The binder covers a patch of the chemotaxis protein CheW made mostly of strands, with a little helix and some loop. Hydrophobic side chains lie there among charged groups and exposed backbone.

Target sequence: MNDKSTATGTGGEFLSFALGEEHYGVDILKVQEIRGYDSVTRLPDAPDYIKGVINLRGTIVPVIDLRLKLRLKEARYDAFTVMIVLNVEDRVVGIVVDSVSDVIPLNDDQIRPTPEFGAAVDTRFISGIGTQDDRMLILLDIETLLDSTELGQQQLAEEAA

Starting binder sequence: SLARRRRNRRLKRESLELVVKMARLIAAFAGIPSPEAARLAGELSAVVDEFNDVIANYPDLTEEIIKEFRNKFKKFQAAYEKVAAAQ

Structure prediction before any mutation:
Amino acid sequence: MNDKSTATGTGGEFLSFALGEEHYGVDILKVQEIRGYDSVTRLPDAPDYIKGVINLRGTIVPVIDLRLKLRLKEARYDAFTVMIVLNVEDRVVGIVVDSVSDVIPLNDDQIRPTPEFGAAVDTRFISGIGTQDDRMLILLDIETLLDSTELGQQQLAEEAA
Amino acid sequence: SLARRRRNRRLKRESLELVVKMARLIAAFAGIPSPEAARLAGELSAVVDEFNDVIANYPDLTEEIIKEFRNKFKKFQAAYEKVAAAQ
């Protein structure tokens, strides 16, 4: 049996969640836990997309409203609002989303590169587009997302300690 | 060992898949304007909190424990069907 070439776009399982009218996905292997959103300890002078911190079993975890980070429409908080706790290479962050939907398995051939949208669209945080039956899932590049907040995340952790 | 790490990875993935189903069911209860639905949502939220603690401690995660939480989920799923049918 001949091996196919290994590619970074290898399929997997993705946690699907809603932000506005679109569905996004994150590699479930990067998910630490999923919680209902309640409240956070606010931090002064943080950017608006950094909602604050929570104490998660002794670890101070910054919480980011992903709707605000991606410059989507108004952020609303209700009973369906969920926090997804991500852990990537021991970097832990909570992201707030409208709701969780499903865990969706995607094969390599169901994931396509992000289409070029020209200079007017920032696709830094999108690693690809997943499609399954006529449904579309915008796959997040979590590492790039976390890197974009690294300085703020470090400052928040230091201030809370 | 590689085998132990792969098993722990698989069990964590299966647990998170179950938590997603629980979270969806909590949201479904919240969509029913009923005191009973609200109570069940709160009870299931407490189960999710307990399960999150288990998932966070990989050495304690076993197939037996996942089965116990899956059985709890099935009871809430059945309860949801009854409450939804009463609407």
């Amino acid at each position: 049996m001949n091996d196919k070439s290994t590619a970074t776009g290898t399929g997997g399982e993705f946690l699907s969640f809603a932000l506005g009218e679109e569905h996004y996905g994150v590699d479930i292997l990067k998910v630490q836990e999923i919680r209902g959103y309640d409240s956070v300890t606010r931090l002064p002078d943080a950017p608006d997309y950094i909602k604050g911190v929570i104490n998660l079993r002794g670890t101070i975890v910054p919480v980011i409203d992903l709707r605000l980070k991606l410059r989507l429409k108004e952020a609303r908080y209700d009973a369906f609002t969920v926090m997804i706790v991500l852990n990537v290479e021991d970097r832990v962050v909570g992201i707030v989303v409208d709701s969780v939907s499903d865990v969706i398995p995607l094969n390599d051939d169901q994931i396509r590169p992000t289409p070029e949208f020209g200079a007017a669209v920032d696709t830094r945080f999108i690693s690809g587009i997943g499609t399954q039956d006529d449904r579309m899932l915008i796959l997040l590049d979590i590492e790039t997302l976390l890197d974009s907040t690294e300085l703020g995340q470090q400052q928040l952790a230091e201030e809370a300690a | 060992s590689l085998a132990r790490r792969r098993r722990n990875r698989r069990l964590k993935r299966e647990s998170l898949e179950l938590v997603v189903k629980m979270a969806r069911l909590i949201a479904a209860f919240a969509g029913i304007p009923s005191p009973e639905a609200a109570r069940l949502a709160g009870e299931l939220s407490a189960v999710v909190d307990e399960f999150n603690d288990v998932i966070a401690n990989y050495p304690d995660l076993t197939e037996e424990i996942i089965k116990e939480f899956r059985n709890k989920f099935k009871k809430f799923q059945a309860a949801y069907e009854k409450v939804a049918a009463a609407q």

The structures here are computed, as is every verdict on whether a mutation helps, harms or preserves binding; nothing is measured. Each step mutates the working design, the best version of this helical binder so far.

Problem: What do p.Arg9Met and p.Val20Trp, both in helix 1, do to the starting design?

Solution: The predicted effect is strongly negative. Binder Arg9 only grazes target Leu29, whereas Val20 sits against target Leu15, Asp102 and Val103. The variant cannot be placed reliably, perhaps because tryptophan overfills the valine's space.

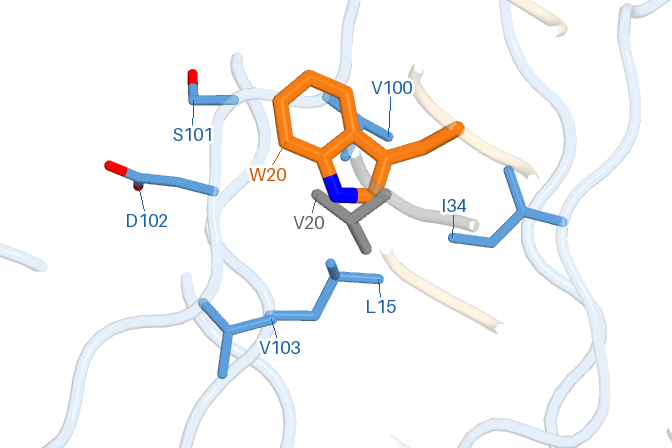
Mutation p.Val20Trp near target Leu15, Asp102 and Val103, with the old side chain gray, the new one orange and target residues blue. The close-ups each come from a single predicted structure, whose polar contacts are dashed; the text counts only contacts that most of the models share.

Problem: How does p.Leu16Gln fare alongside p.Asn52Lys in helix 2?

Solution: The pair is far inferior by the score, with no dependable pose. Binder Leu16 rests on target Ile28 and Val31, while Asn52 meets target Glu33 and hydrogen bonds to the Ile34 backbone. Glutamine may be too polar for the first site, and lysine too long for the second.

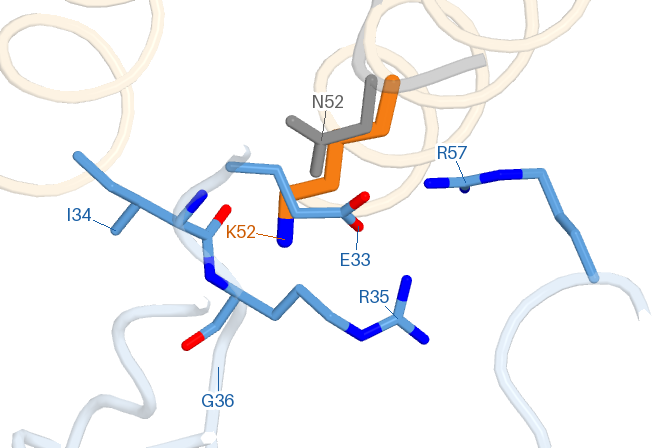
Mutation p.Asn52Lys, overlaid on the earlier pose, near target Glu33 and Ile34.

Problem: What if the same positions take p.Leu16Ala and p.Asn52Glu?

Solution: Again the predicted effect is strongly negative, and the placement uncertain. Alanine probably falls short of target Ile28 and Val31, and glutamate would bring a like charge toward target Glu33.

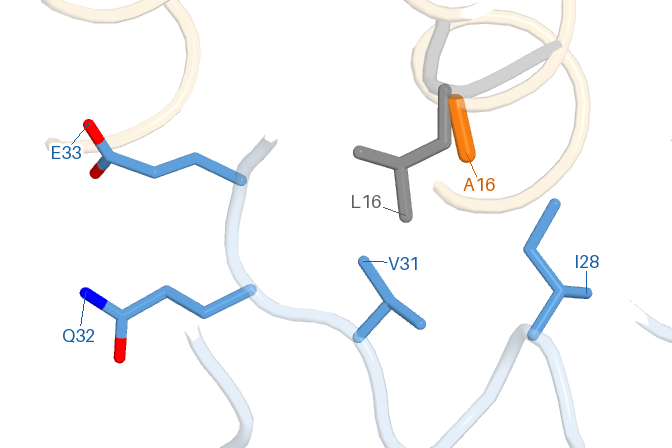
Mutation p.Leu16Ala, overlaid on the earlier pose, beside target Ile28 and Val31.

Problem: What follows from p.Arg13Tyr with p.Val20Asn?

Solution: By the score, this variant is far inferior. Binder Arg13 touches target Ile28 and forms a salt bridge with target Glu13, which tyrosine cannot reproduce. Asparagine would also put a polar amide against target Leu15 and Val103. Without a trustworthy pose, both explanations remain inferences.

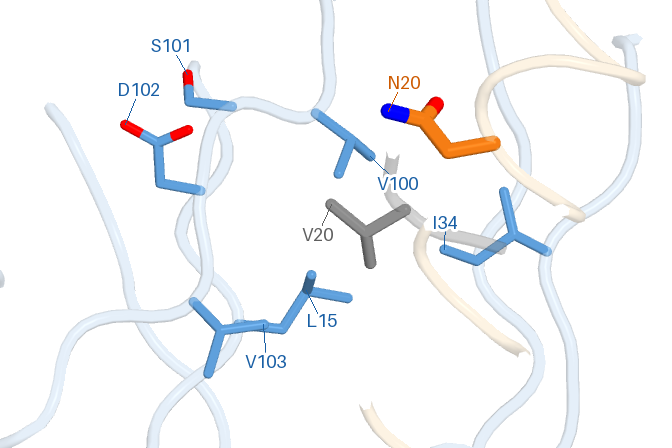
Mutation p.Val20Asn among target Leu15, Val100 and Val103.

Problem: Where do p.Lys12Asn and p.Asp53Tyr leave the binder?

Solution: It is inferior by the score. Binder Lys12 leans on target Gln32, but the shorter asparagine finds no lasting partner. Binder Tyr53 still touches target Arg57, without the salt bridge that aspartate makes. Either loss could matter.

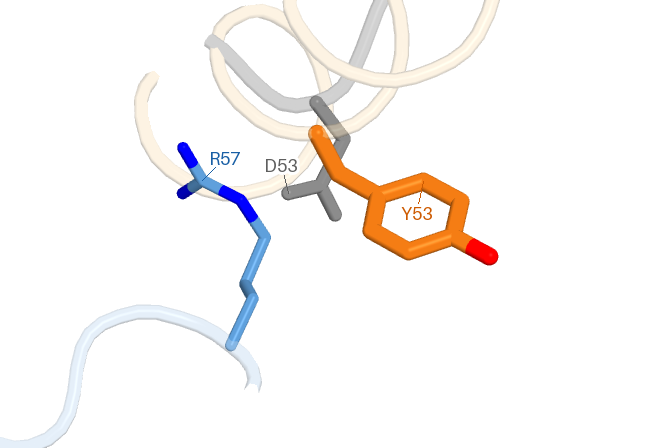
Mutation p.Asp53Tyr beside target Arg57.

Problem: What comes of two aromatic mutations, p.Arg9Trp and p.Asn52Phe?

Solution: A large negative effect is predicted, and no reliable pose emerges. Phenylalanine has no side-chain group to bond with the target Ile34 backbone, which plausibly costs more than disturbing binder Arg9's faint contact.

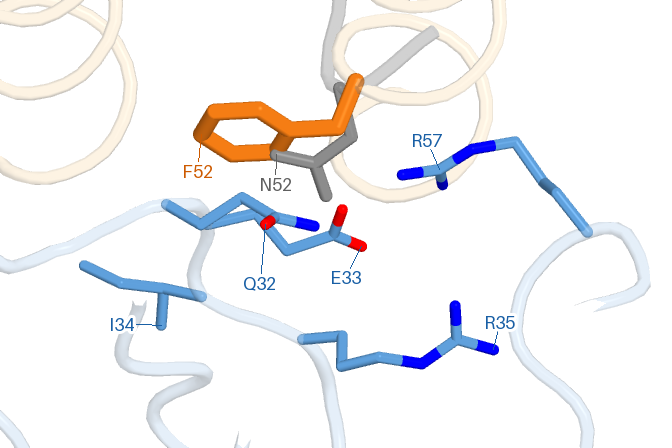
Mutation p.Asn52Phe near target Glu33, Ile34 and Arg35.

Problem: How does p.Glu17Phe combine with p.Asn52Lys?

Solution: The combination scores as far inferior and cannot be positioned with confidence. Binder Glu17 touches target Val103 and lies near the like-charged target Glu13. Any relief from removing that charge may be outweighed by the ring's bulk or the loss of binder Asn52.

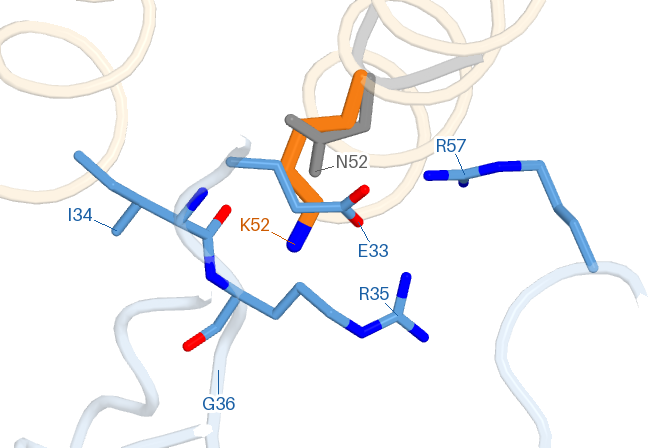
Mutation p.Asn52Lys, overlaid on the earlier pose, with target Glu33, Ile34 and Arg57.

Problem: What happens with p.Arg24His in helix 1 and p.Asn71Gly in helix 3?

Solution: The predicted effect is strongly positive, and this becomes the working design. Binder Arg24 bonds to the target Ser101 backbone and forms a salt bridge with target Asp102. Histidine gives up both, stays against Ser101 and bonds to the target Val100 backbone. Binder position 71 has no stable contact before or after.

Elsewhere, binder Lys12 gains target Ile28 and a hydrogen bond to the target Val31 backbone. Binder Val20 trades target Asp102 for Val100, and binder Glu17 no longer crowds target Glu13. The compact histidine may let helix 1 settle better, although the two mutations are not tested separately.

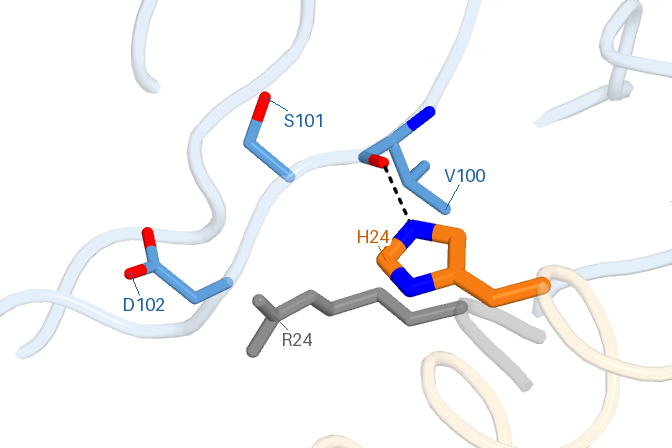
Mutation p.Arg24His beside target Val100, Ser101 and Asp102.

Problem: On this background, what do p.Arg9Leu and p.Arg13Met do?

Solution: They make the design far inferior by the score, leaving its pose unresolved. Binder Arg9 now rests on target Leu29, and Arg13 touches target Val103 while pairing with Glu13. Hydrophobic replacements could offer packing but no salt bridge, a likely cost.

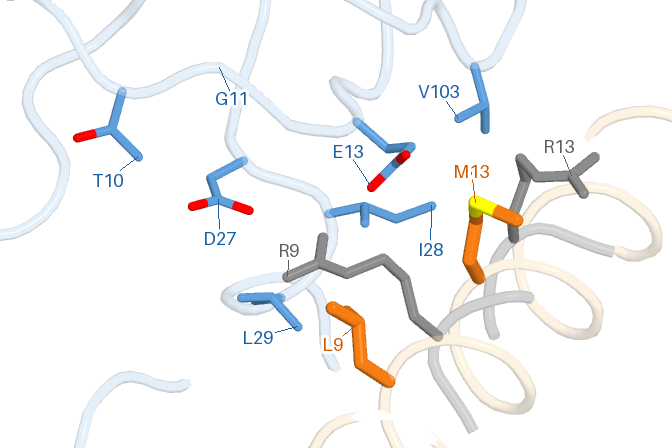
Mutations p.Arg9Leu and p.Arg13Met near target Glu13, Leu29 and Val103.

Problem: What is the result of p.Asp49Tyr with p.Asn52Glu, both in helix 2?

Solution: The prediction is strongly negative. Binder position 49 only brushes target Arg35 either way. Binder Glu52 keeps the bond to the target Ile34 backbone but sits close to target Glu33, suggesting repulsion. Binder Lys12 and Ala27 also lose target Ile28 and Ala79, respectively.

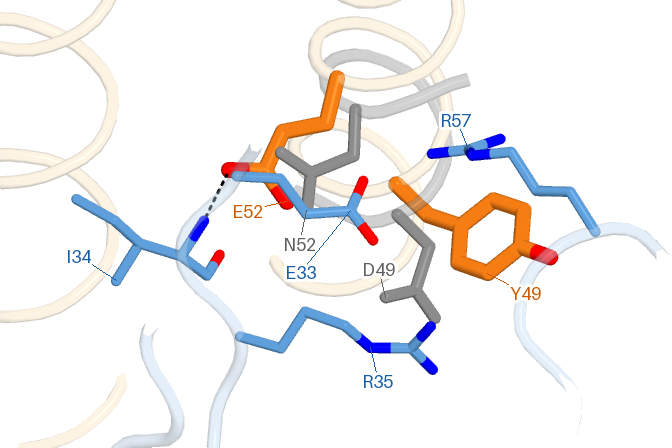
Mutations p.Asp49Tyr and p.Asn52Glu near target Glu33, Ile34 and Arg35.

Problem: How does helix 1 respond to p.Leu16Phe and p.Ala27Leu?

Solution: The variant is far inferior by the score. Binder Phe16 keeps leucine's target partners, now Ile28, Val31 and Ile34, and adds Gln32 and Glu33. Yet binder Leu27 loses alanine's hold on the target loop at Ala79 and Phe80, and binder Lys12 leaves target Ile28. Extra bulk may unseat the helix.

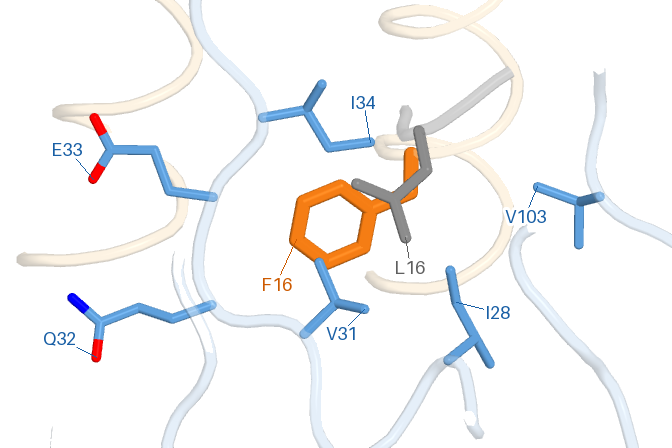
Mutation p.Leu16Phe against target Ile28, Val31 and Ile34.

Problem: What about p.Ala30Met together with p.Asn52Leu?

Solution: The predicted effect is large and negative, with no credible placement. Binder Ala30 scarcely reaches target Ala79, so methionine's part is unclear. Leucine is about asparagine's size but lacks the amide that appears to suit the target Ile34 backbone.

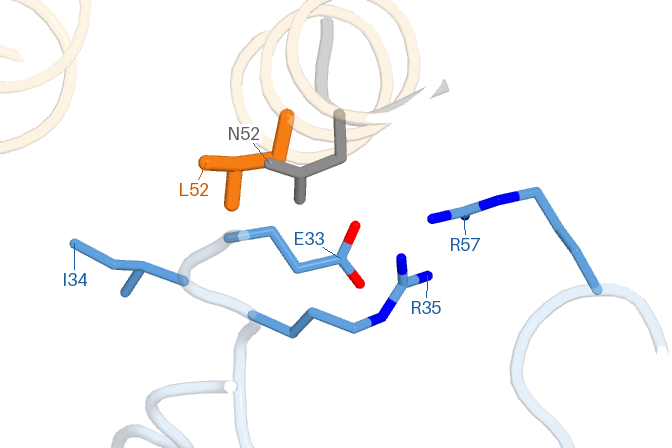
Mutation p.Asn52Leu near target Glu33 and Ile34.

Problem: How do p.Asp53Arg and p.Ala56Trp in helix 2 compare with the working design?

Solution: They come out about level. Binder Arg53 touches target Arg57 without the former salt bridge. Binder Trp56 exchanges alanine's contact with Arg57 for target Gln32, Glu33, Leu56, Val85 and Val92, while binder Lys12 loses target Ile28. Gains and losses may cancel, and neither mutation is kept.

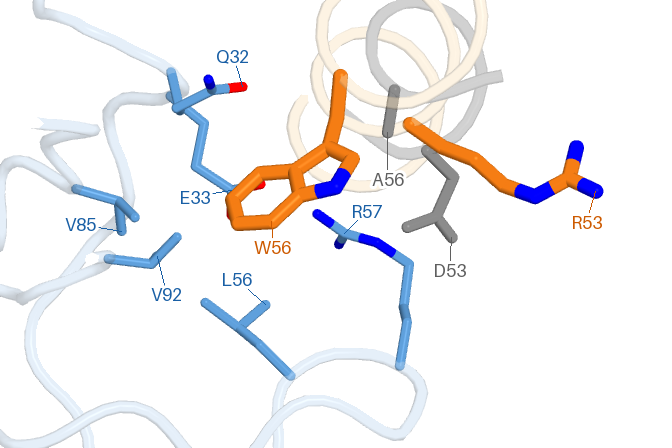
Mutations p.Asp53Arg and p.Ala56Trp with target Leu56, Arg57, Val85 and Val92.

Problem: What do p.Arg9Tyr and p.Leu16Trp bring?

Solution: Their predicted effect is negative. Binder Tyr9 preserves the contact with target Leu29. Binder Trp16 adds target Gln32 and Glu33 but loses Ile28, as does binder Lys12. The large ring seems to fit this patch less well than leucine.

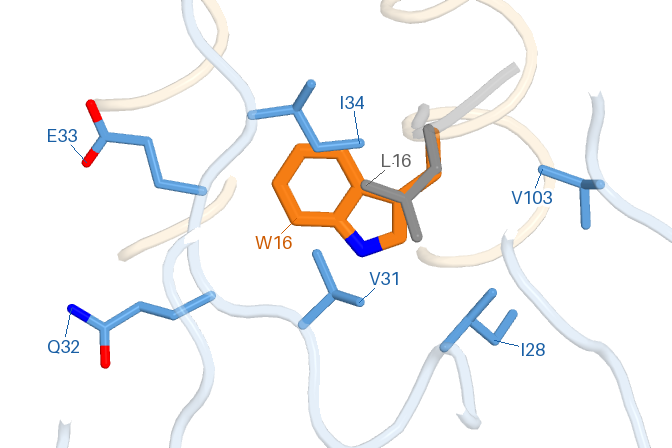
Mutation p.Leu16Trp near target Ile28, Val31 and Gln32.

Problem: How does p.Ala23Lys in helix 1 fare with p.Asn52Gly?

Solution: By the score, the pair is inferior. Binder Lys23 lies against target Val82 and Val100, which alanine hardly reaches. However, binder Gly52 only skims target Glu33 and loses the Ile34 backbone bond, probably the main cost. Binder Ala27 also slips off target Ala79.

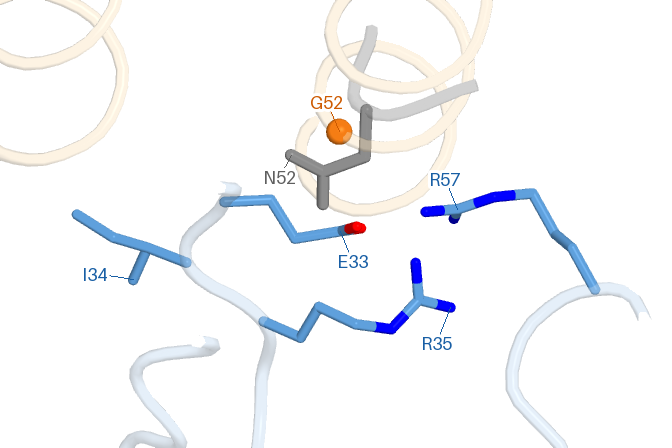
Mutation p.Asn52Gly beside target Glu33 and Ile34.

Problem: What follows from p.Arg5Ala and p.Val19Ser in helix 1?

Solution: This variant is superior by the score, and both mutations join the working design. Binder position 5 makes no lasting contact in either form, and Ser19 rests on target Ile34 as valine does. Binder Asn52 gains a hydrogen bond to target Glu33. The smaller serine might permit that adjustment, but the contacts do not establish which mutation helps.

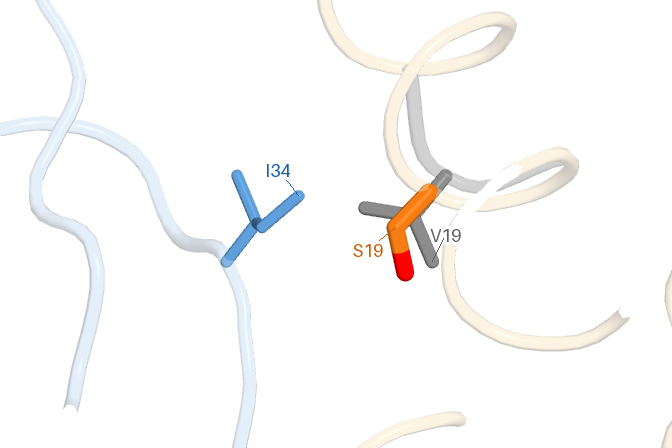
Mutation p.Val19Ser beside target Ile34.

Problem: What do p.Lys21Gly and p.Ala23Ser do in the same helix?

Solution: The predicted effect is roughly neutral, so neither is kept. Binder position 21 has no regular target partner, and Ser23, like alanine, just grazes target Val82 and Val100. Binder His24 gains a bond to the target Ser101 backbone while Asn52 loses its bond to target Glu33, perhaps an even trade.

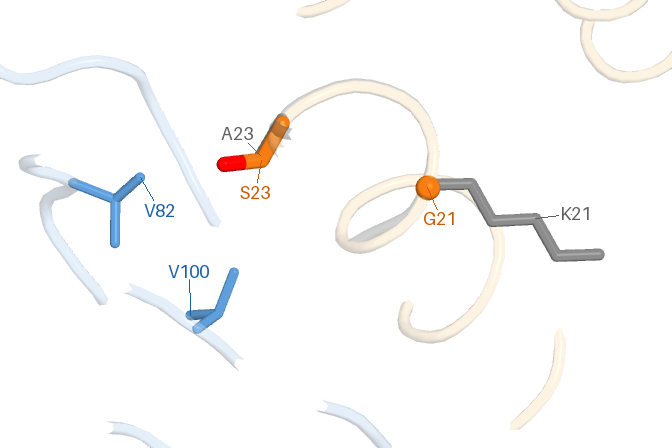
Mutations p.Lys21Gly and p.Ala23Ser with target Val82 and Val100.

The best design overall carries p.Arg5Ala, p.Val19Ser, p.Arg24His and p.Asn71Gly. It is far superior to the start by the score, and its interface is predicted with confidence.

Final binder sequence: SLARARRNRRLKRESLELSVKMAHLIAAFAGIPSPEAARLAGELSAVVDEFNDVIANYPDLTEEIIKEFRGKFKKFQAAYEKVAAAQ

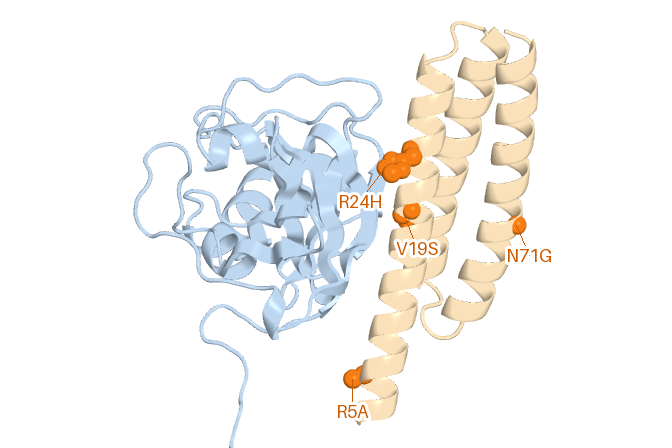
The whole final complex, with the target pale blue, the binder pale orange and side chains that differ from the start as orange spheres.

What, then, does CheW want from a binder? Since every step pairs two mutations, the preferences of single positions are inferred. Along binder helix 1, the predictions favor moderate hydrophobic side chains: Leu16 on target Ile28, Val31 and Ile34, and Val20 on target Val100. They favor small ones at binder Ser19 and Ala27, facing target Ile34 and Phe80.

Around these, they favor well-matched polar groups. Binder Arg13 pairs with target Glu13, while binder Lys12 and His24 bond to the target backbone at Val31 and Val100. On helix 2, the neutral amide of binder Asn52 engages target Glu33 and Ile34, and binder Asp53 pairs with target Arg57, though that bridge can be lost at no net cost when Arg53 comes with Trp56.

The predictions disfavor variants that replace binder Asn52, remove the charge at 13, shrink 16, make 16 or 20 polar, or add bulk at 16, 20 or 27.